Biochemist: The target is a DUF488 domain-containing protein, with this sequence: MEIATIGFTRTSAESFFGRIAESGVAEVWDVRLKKSSQLAGFAKQGDLKYFLESLCGVSYVEVPELAPEAGLLKAYRAKSICWDDYQDAYLNLIRTRRVEQVLNAPLNGSGIALLCSEDTPGQCHRRLAAEYLQQHWKGVVVRHL

The starting minibinder is: SPEEKFEELLKKVKDSELRTAITILYIKAKKTDDKEAIKEEIKKLPDKYKKIKEEAKKIVENL

Structural biologist: Every structure and every change in binding here is a computed prediction, with no measurement to confirm it.

Biochemist: Is binding diminished in the E17Q/R19N candidate?

Structural biologist: Yes, greatly, by prediction. The binder's Glu17 and Arg19, on helix 2, form salt bridges with target Lys74 and Glu69. Neutral amides cannot pair charges, which may be why no reliable complex emerges. The starting sequence remains the working design.

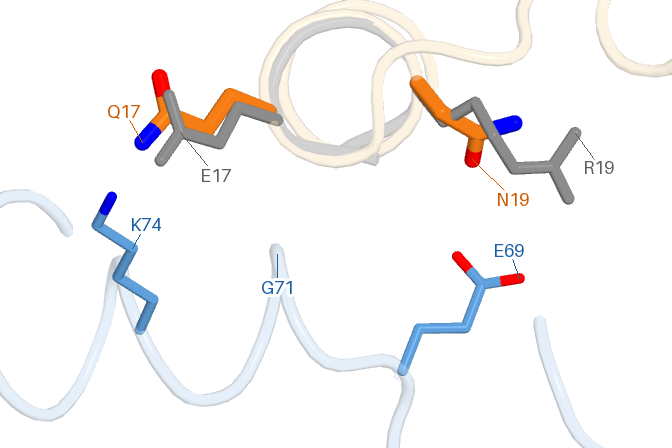
E17Q/R19N overlaid on the starting pose near target Glu69 and Lys74, with old side chains gray, new ones orange and target residues blue. Each close-up shows one of several predicted models, with close polar atoms joined by dashes; only those that persist from model to model count as bonds in the text.

Biochemist: Where does E3W/R19Y/I27R stand relative to the working design?

Structural biologist: Far behind in predicted binding. Aromatics replace the binder's Glu3, on helix 1, and Arg19, which pair with target Arg95 and Glu69. A long, charged side chain replaces Ile27, which rests against target Asp88 and Asn92. The candidate's placement is too uncertain to describe new contacts.

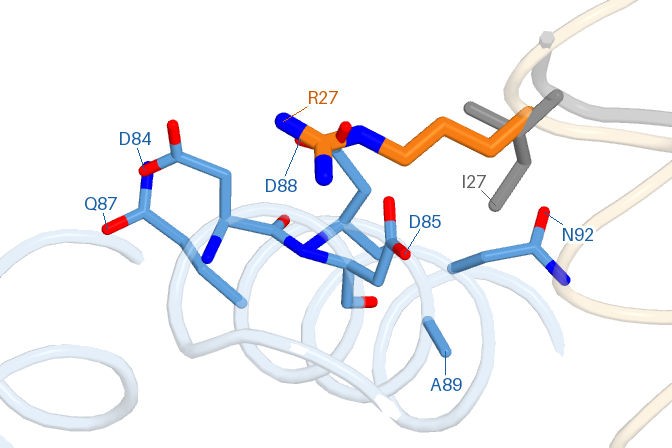
I27R overlaid on the starting pose, near target Asp88 and Asn92.

Biochemist: Is T20W/K28H expected to increase affinity?

Structural biologist: No, a large decrease is expected. Binder Thr20 fits against target Gly71 and Leu72, hydrogen-bonding to the latter's backbone, while binder Lys28 pairs with target Asp85. Tryptophan may be too bulky there and histidine is mostly uncharged, but there is no dependable pose to check.

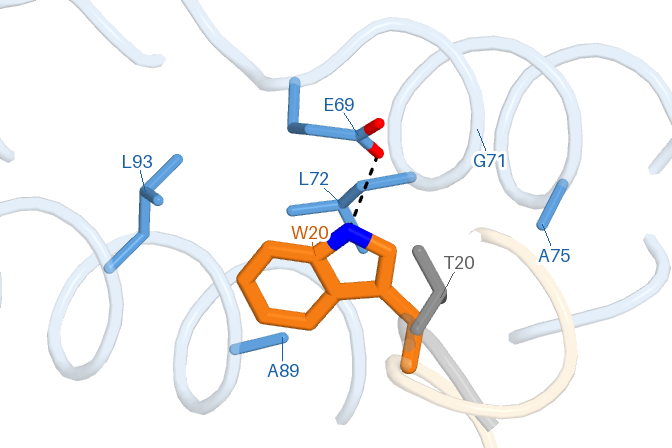
T20W beside target Gly71 and Leu72.

Biochemist: Does S16H/K31N make this a better binder?

Structural biologist: No, a much worse one in the model. Binder Ser16 hydrogen-bonds to the backbone of target Gly71, and binder Lys31 pairs with target Asp88. Disturbing both ends of helix 2 could explain why the candidate finds no convincing position.

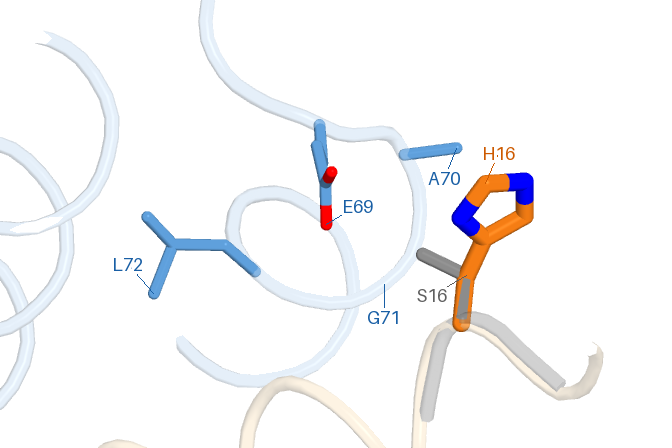
S16H overlaid on the starting pose, near target Ala70 and Gly71.

Biochemist: Does K11R/E17D/I27V weaken or strengthen binding?

Structural biologist: It strengthens predicted binding greatly, and this becomes the working design. On helix 1, Lys11 has no lasting contact, whereas Arg11 hydrogen-bonds to the backbone of target Thr96 and lies against target Arg98, despite their like charges. Asp17 gives up the salt bridge to target Lys74. The smaller Val27 keeps target Asp88 and exchanges Asn92 for Asp85 and Ala89.

The binder also shifts. Its Phe6, Glu7 and Leu10 now pack against target Asn92, Arg95 and Thr96, respectively, while its Ser16 and Thr20 lose their hydrogen bonds to the target backbone. Closer engagement of helix 1 plausibly explains the gain, though no single mutation can be credited.

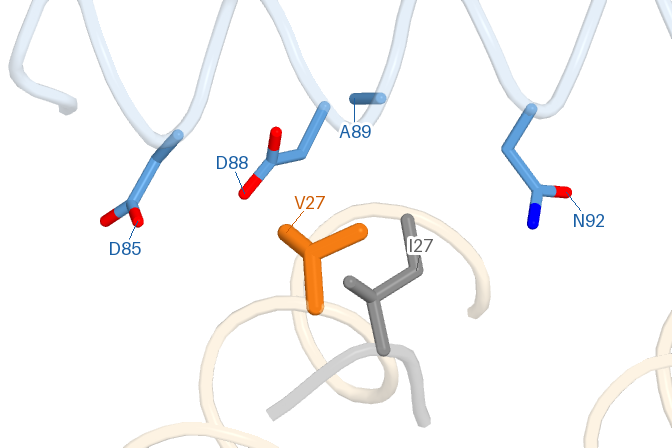
I27V among target Asp85, Asp88, Ala89 and Asn92.

Biochemist: Is binding impaired by T20S/K31S?

Structural biologist: Yes, it is predicted to be. Ser20 keeps the hydrogen bond that Thr20 now makes to target Glu69 but, lacking the methyl group, loses target Leu72. Lys31 bridges target Asp85 and Asp88, whereas Ser31 only grazes Asp85. Binder Lys30 picks up Asp88, apparently without making up the difference.

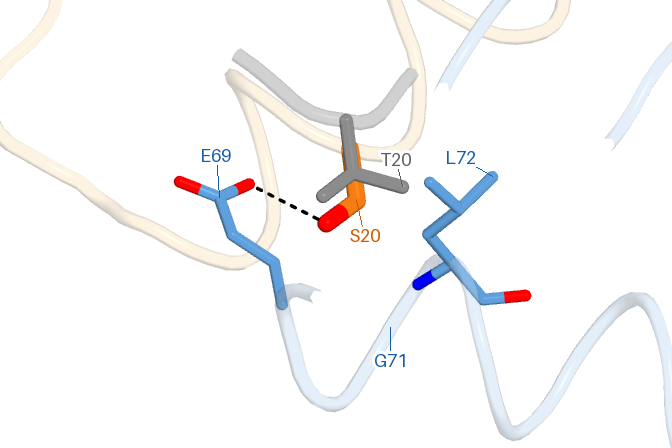
T20S beside target Glu69, Gly71 and Leu72.

Biochemist: Does R11Y/R19A/K28R diminish binding?

Structural biologist: Yes, predicted binding falls sharply. The binder loses Arg11, which contacts target Thr96 and Arg98, and Arg19, which reaches target Glu69 and Leu93. Its Lys28 now only skims the target, so the arginine losses seem likelier causes, but no trustworthy pose settles it.

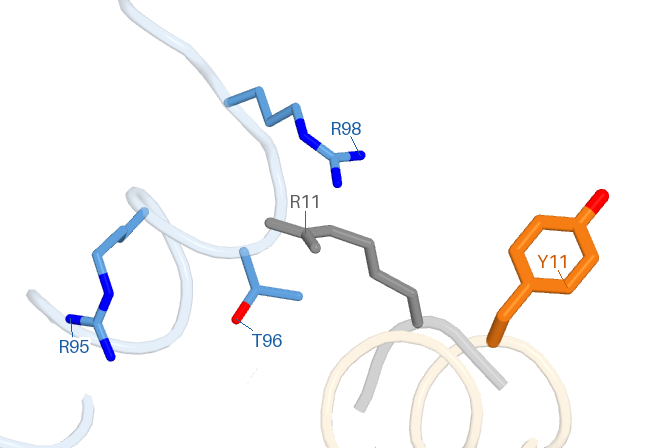
R11Y near target Arg95, Thr96 and Arg98.

Biochemist: How does E3Q/R19M compare with the working design?

Structural biologist: About level in predicted binding, and it is not carried forward. Gln3 trades the salt bridge with target Arg95 for a hydrogen bond to target Asn92. Met19 loses its charge pairing but still lies along target Glu69 and Leu93. This suggests that neither salt bridge is indispensable, and that packing by a long, flexible chain matters at binder position 19.

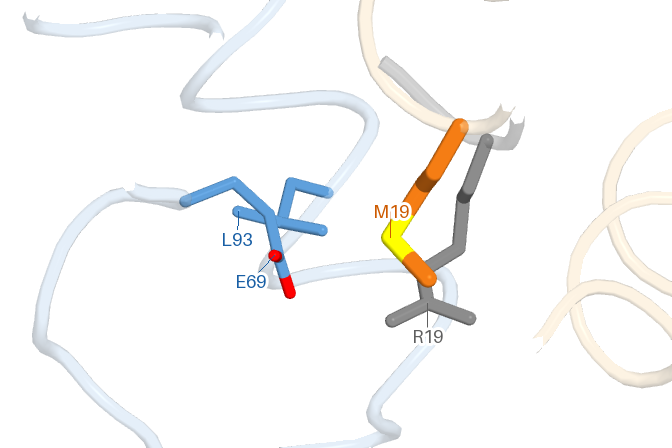
R19M beside target Glu69 and Leu93.

Biochemist: Should we expect higher affinity from R19K/I24Q?

Structural biologist: No, expect much lower. Lysine keeps the charge facing target Glu69 but lacks arginine's broad tip. Glutamine puts a polar group where binder Ile24 meets the target's hydrophobic Leu72 and Ile81. Either could hurt, and the bound arrangement is unresolved.

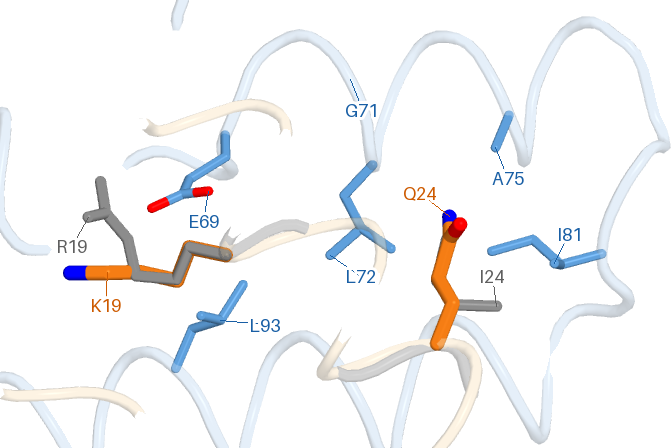
R19K/I24Q overlaid on the working design's pose, near target Glu69, Leu72 and Ile81.

Biochemist: Is the binder better with R19S/V27L?

Structural biologist: No, it is computed to be far worse. The short Ser19 loses target Glu69 and Leu93, and Leu27 exchanges target Asp85 for Asn92. The binder shifts, recovering its original contacts with target Gly71, Leu72 and Lys74 while shedding packing by its Phe6, Glu7 and Leu10. That supports the idea that helix 1 packing is worth more.

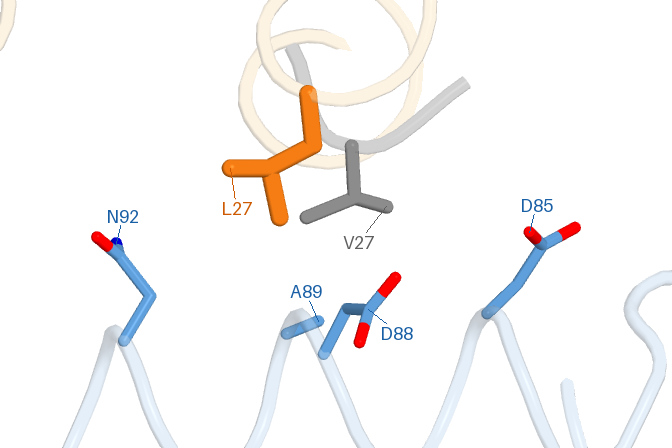
V27L among target Asp85, Asp88, Ala89 and Asn92.

Biochemist: Is binding weaker or stronger with S16P/V27L?

Structural biologist: Much weaker, the prediction says. Binder Ser16 only brushes target Glu69, but proline constrains the backbone, and leucine may crowd Val27's place against target Asp85, Asp88 and Ala89. No clear pose emerges. Both Leu27 candidates fare badly, although neither isolates it.

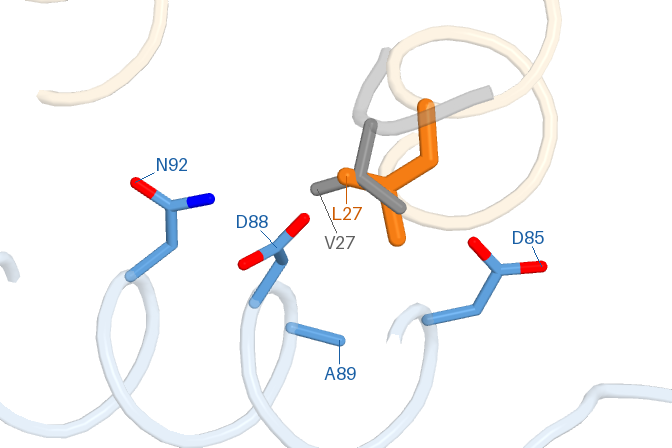
V27L facing target Asp85, Asp88 and Ala89.

Biochemist: Does R11K/A21K/K31R impair binding?

Structural biologist: Yes, severely in the model. Binder Ala21 has no stable contact, and Arg31 retains the charge facing target Asp85 and Asp88. Returning to Lys11 may forfeit the hydrogen bond to target Thr96, but without a credible complex that is conjecture.

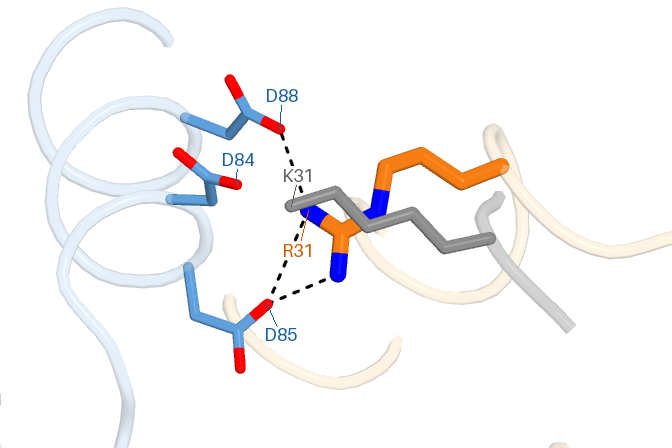
K31R near target Asp84, Asp85 and Asp88.

Biochemist: Is binding diminished with E3K/F6I/R19Y?

Structural biologist: Yes, a large loss is predicted. Lys3 reverses a charge paired with target Arg95, inviting repulsion. Ile6 removes the ring lying on target Asn92, and Tyr19 puts a rigid ring where a flexible chain meets target Glu69 and Leu93. The candidate cannot be placed reliably, so any of these might contribute.

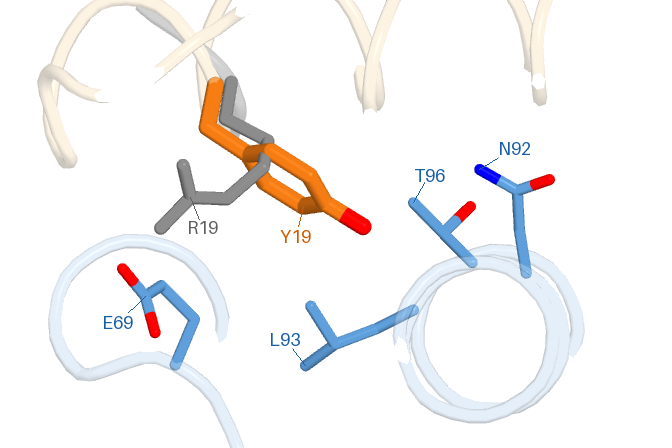
R19Y near target Glu69 and Leu93.

Biochemist: Is E7R/I24V/K28Q expected to raise affinity?

Structural biologist: No, a steep drop is expected. Arg7 abandons Glu7's salt bridge with target Arg95 for the Thr96 backbone and the like-charged Arg98. Val24 keeps target Ile81 but swaps Leu72 for Asp85, to which Gln28 hydrogen-bonds. The binder slips toward its original contacts, losing its Phe6 and Leu10 packing and Arg11's hydrogen bond, which probably outweighs the gains.

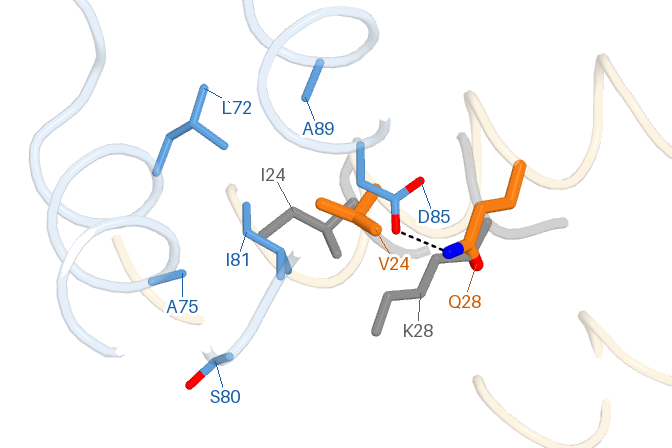
I24V/K28Q near target Leu72, Ile81 and Asp85.

Biochemist: Does E4D/T23N make a better binder?

Structural biologist: Yes, by prediction it does, and it becomes the working design. In the middle of helix 2, Thr23 simply rests against target Ala89 and Asn92. Asn23 keeps the Ala89 packing, and its amide hydrogen-bonds to that residue's backbone and to Asn92. Binder Arg11 also gains packing against target Thr96, while binder Arg19 leaves target Leu93. Position 4 makes no lasting contact either way, so Asn23 is the likelier contributor, though it is not tested alone.

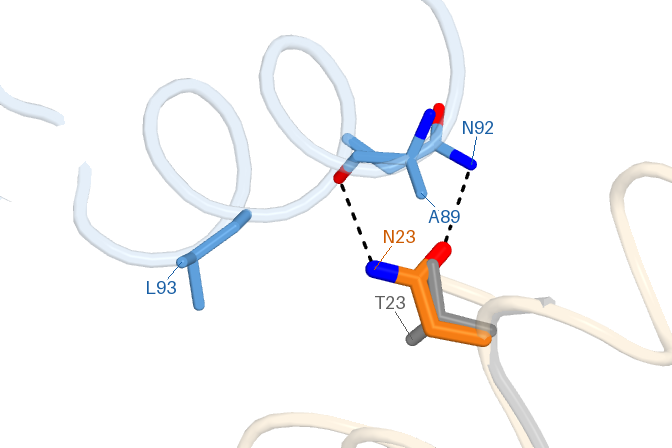
T23N beside target Ala89, Asn92 and Leu93.

Biochemist: Does F6M/K31F weaken or strengthen binding?

Structural biologist: It weakens modelled binding substantially. Met6 loses the ring's contact with target Asn92. Phe31 hardly reaches target Asp85 and Asp88, both salt-bridge partners of Lys31, and a hydrophobic ring seems poorly suited to that acidic patch.

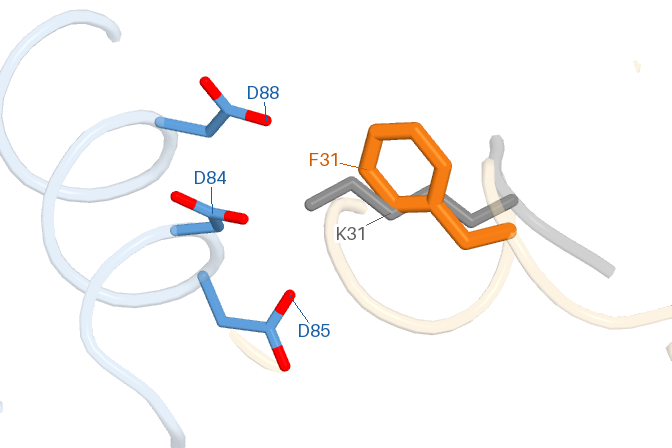
K31F near target Asp84, Asp85 and Asp88.

Biochemist: Is binding impaired by F6Y/I24M?

Structural biologist: Yes, heavily, according to the prediction. With its added hydroxyl, Tyr6 makes only glancing contact with target Asn92, while Met24 meets target Leu72 and Ile81 as isoleucine does. These modest contact changes do not explain so large a loss.

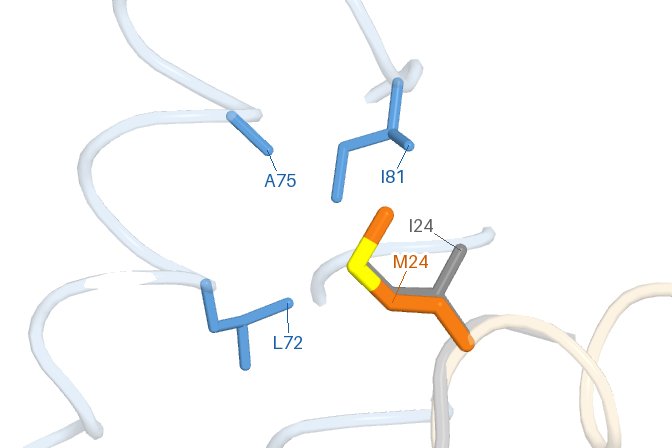
I24M beside target Leu72, Ala75 and Ile81.

Biochemist: Where does F6Y/N23M stand against the working design?

Structural biologist: Far behind in computed binding. Tyr6 stays against target Asn92 here, but Met23 replaces the hydrogen bonds to target Ala89 and Asn92 with packing against Leu93. Binder Thr20 and Ile24 both lose target Leu72, and Thr20 loses its bond to target Glu69. Methionine may unsettle helix 2, although Tyr6, present in two poor candidates, could share the blame.

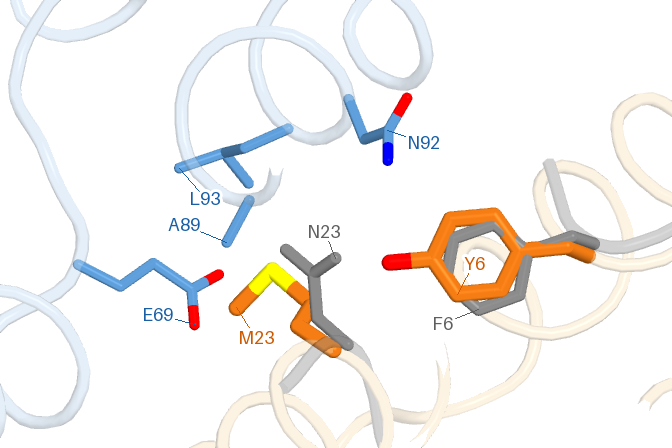
F6Y/N23M near target Ala89, Asn92 and Leu93.

Biochemist: Which design is best overall?

Structural biologist: The one carrying E4D/K11R/E17D/T23N/I27V. It has a confidently modelled interface and is predicted to bind far better than the start. Its sequence is: SPEDKFEELLRKVKDSDLRTAINILYVKAKKTDDKEAIKEEIKKLPDKYKKIKEEAKKIVENL

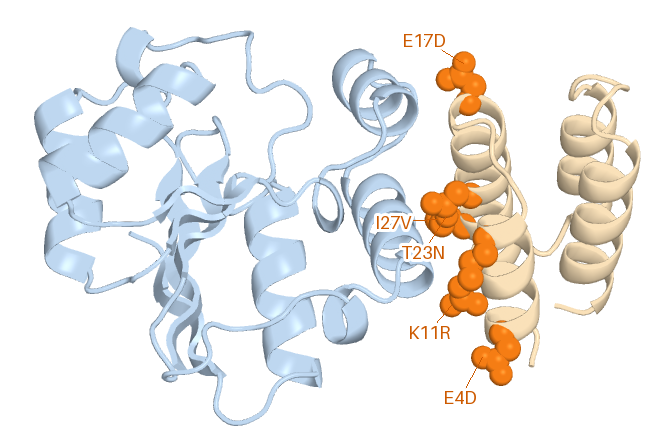
The whole final complex, with the target pale blue, the binder pale orange and side chains that differ from the start as orange spheres.

Biochemist: What does this target want from a binder?

Structural biologist: The predictions favor engaging both helices. On binder helix 1, that means Phe6's ring against target Asn92, acidic Glu7 paired with target Arg95, and Leu10 and Arg11 on target Thr96, the arginine bonding to its backbone.

On helix 2, they favor a long, flexible residue at 19 beside target Glu69, either arginine or possibly methionine. Thr20 offers a hydroxyl to that glutamate and a methyl to target Leu72, while Asn23 supplies an amide for target Ala89 and Asn92. Hydrophobic Ile24 covers target Leu72 and Ile81, compact Val27 fits against target Ala89, and positive Lys31 meets target Asp85 and Asp88.

They disfavor bulk at binder positions 20 and 27, short or aromatic residues at 19, charge reversal facing target Arg95, and replacing Phe6, Arg11, Ile24 or Lys31, even conservatively. Every candidate combines mutations, so each of these preferences is an inference.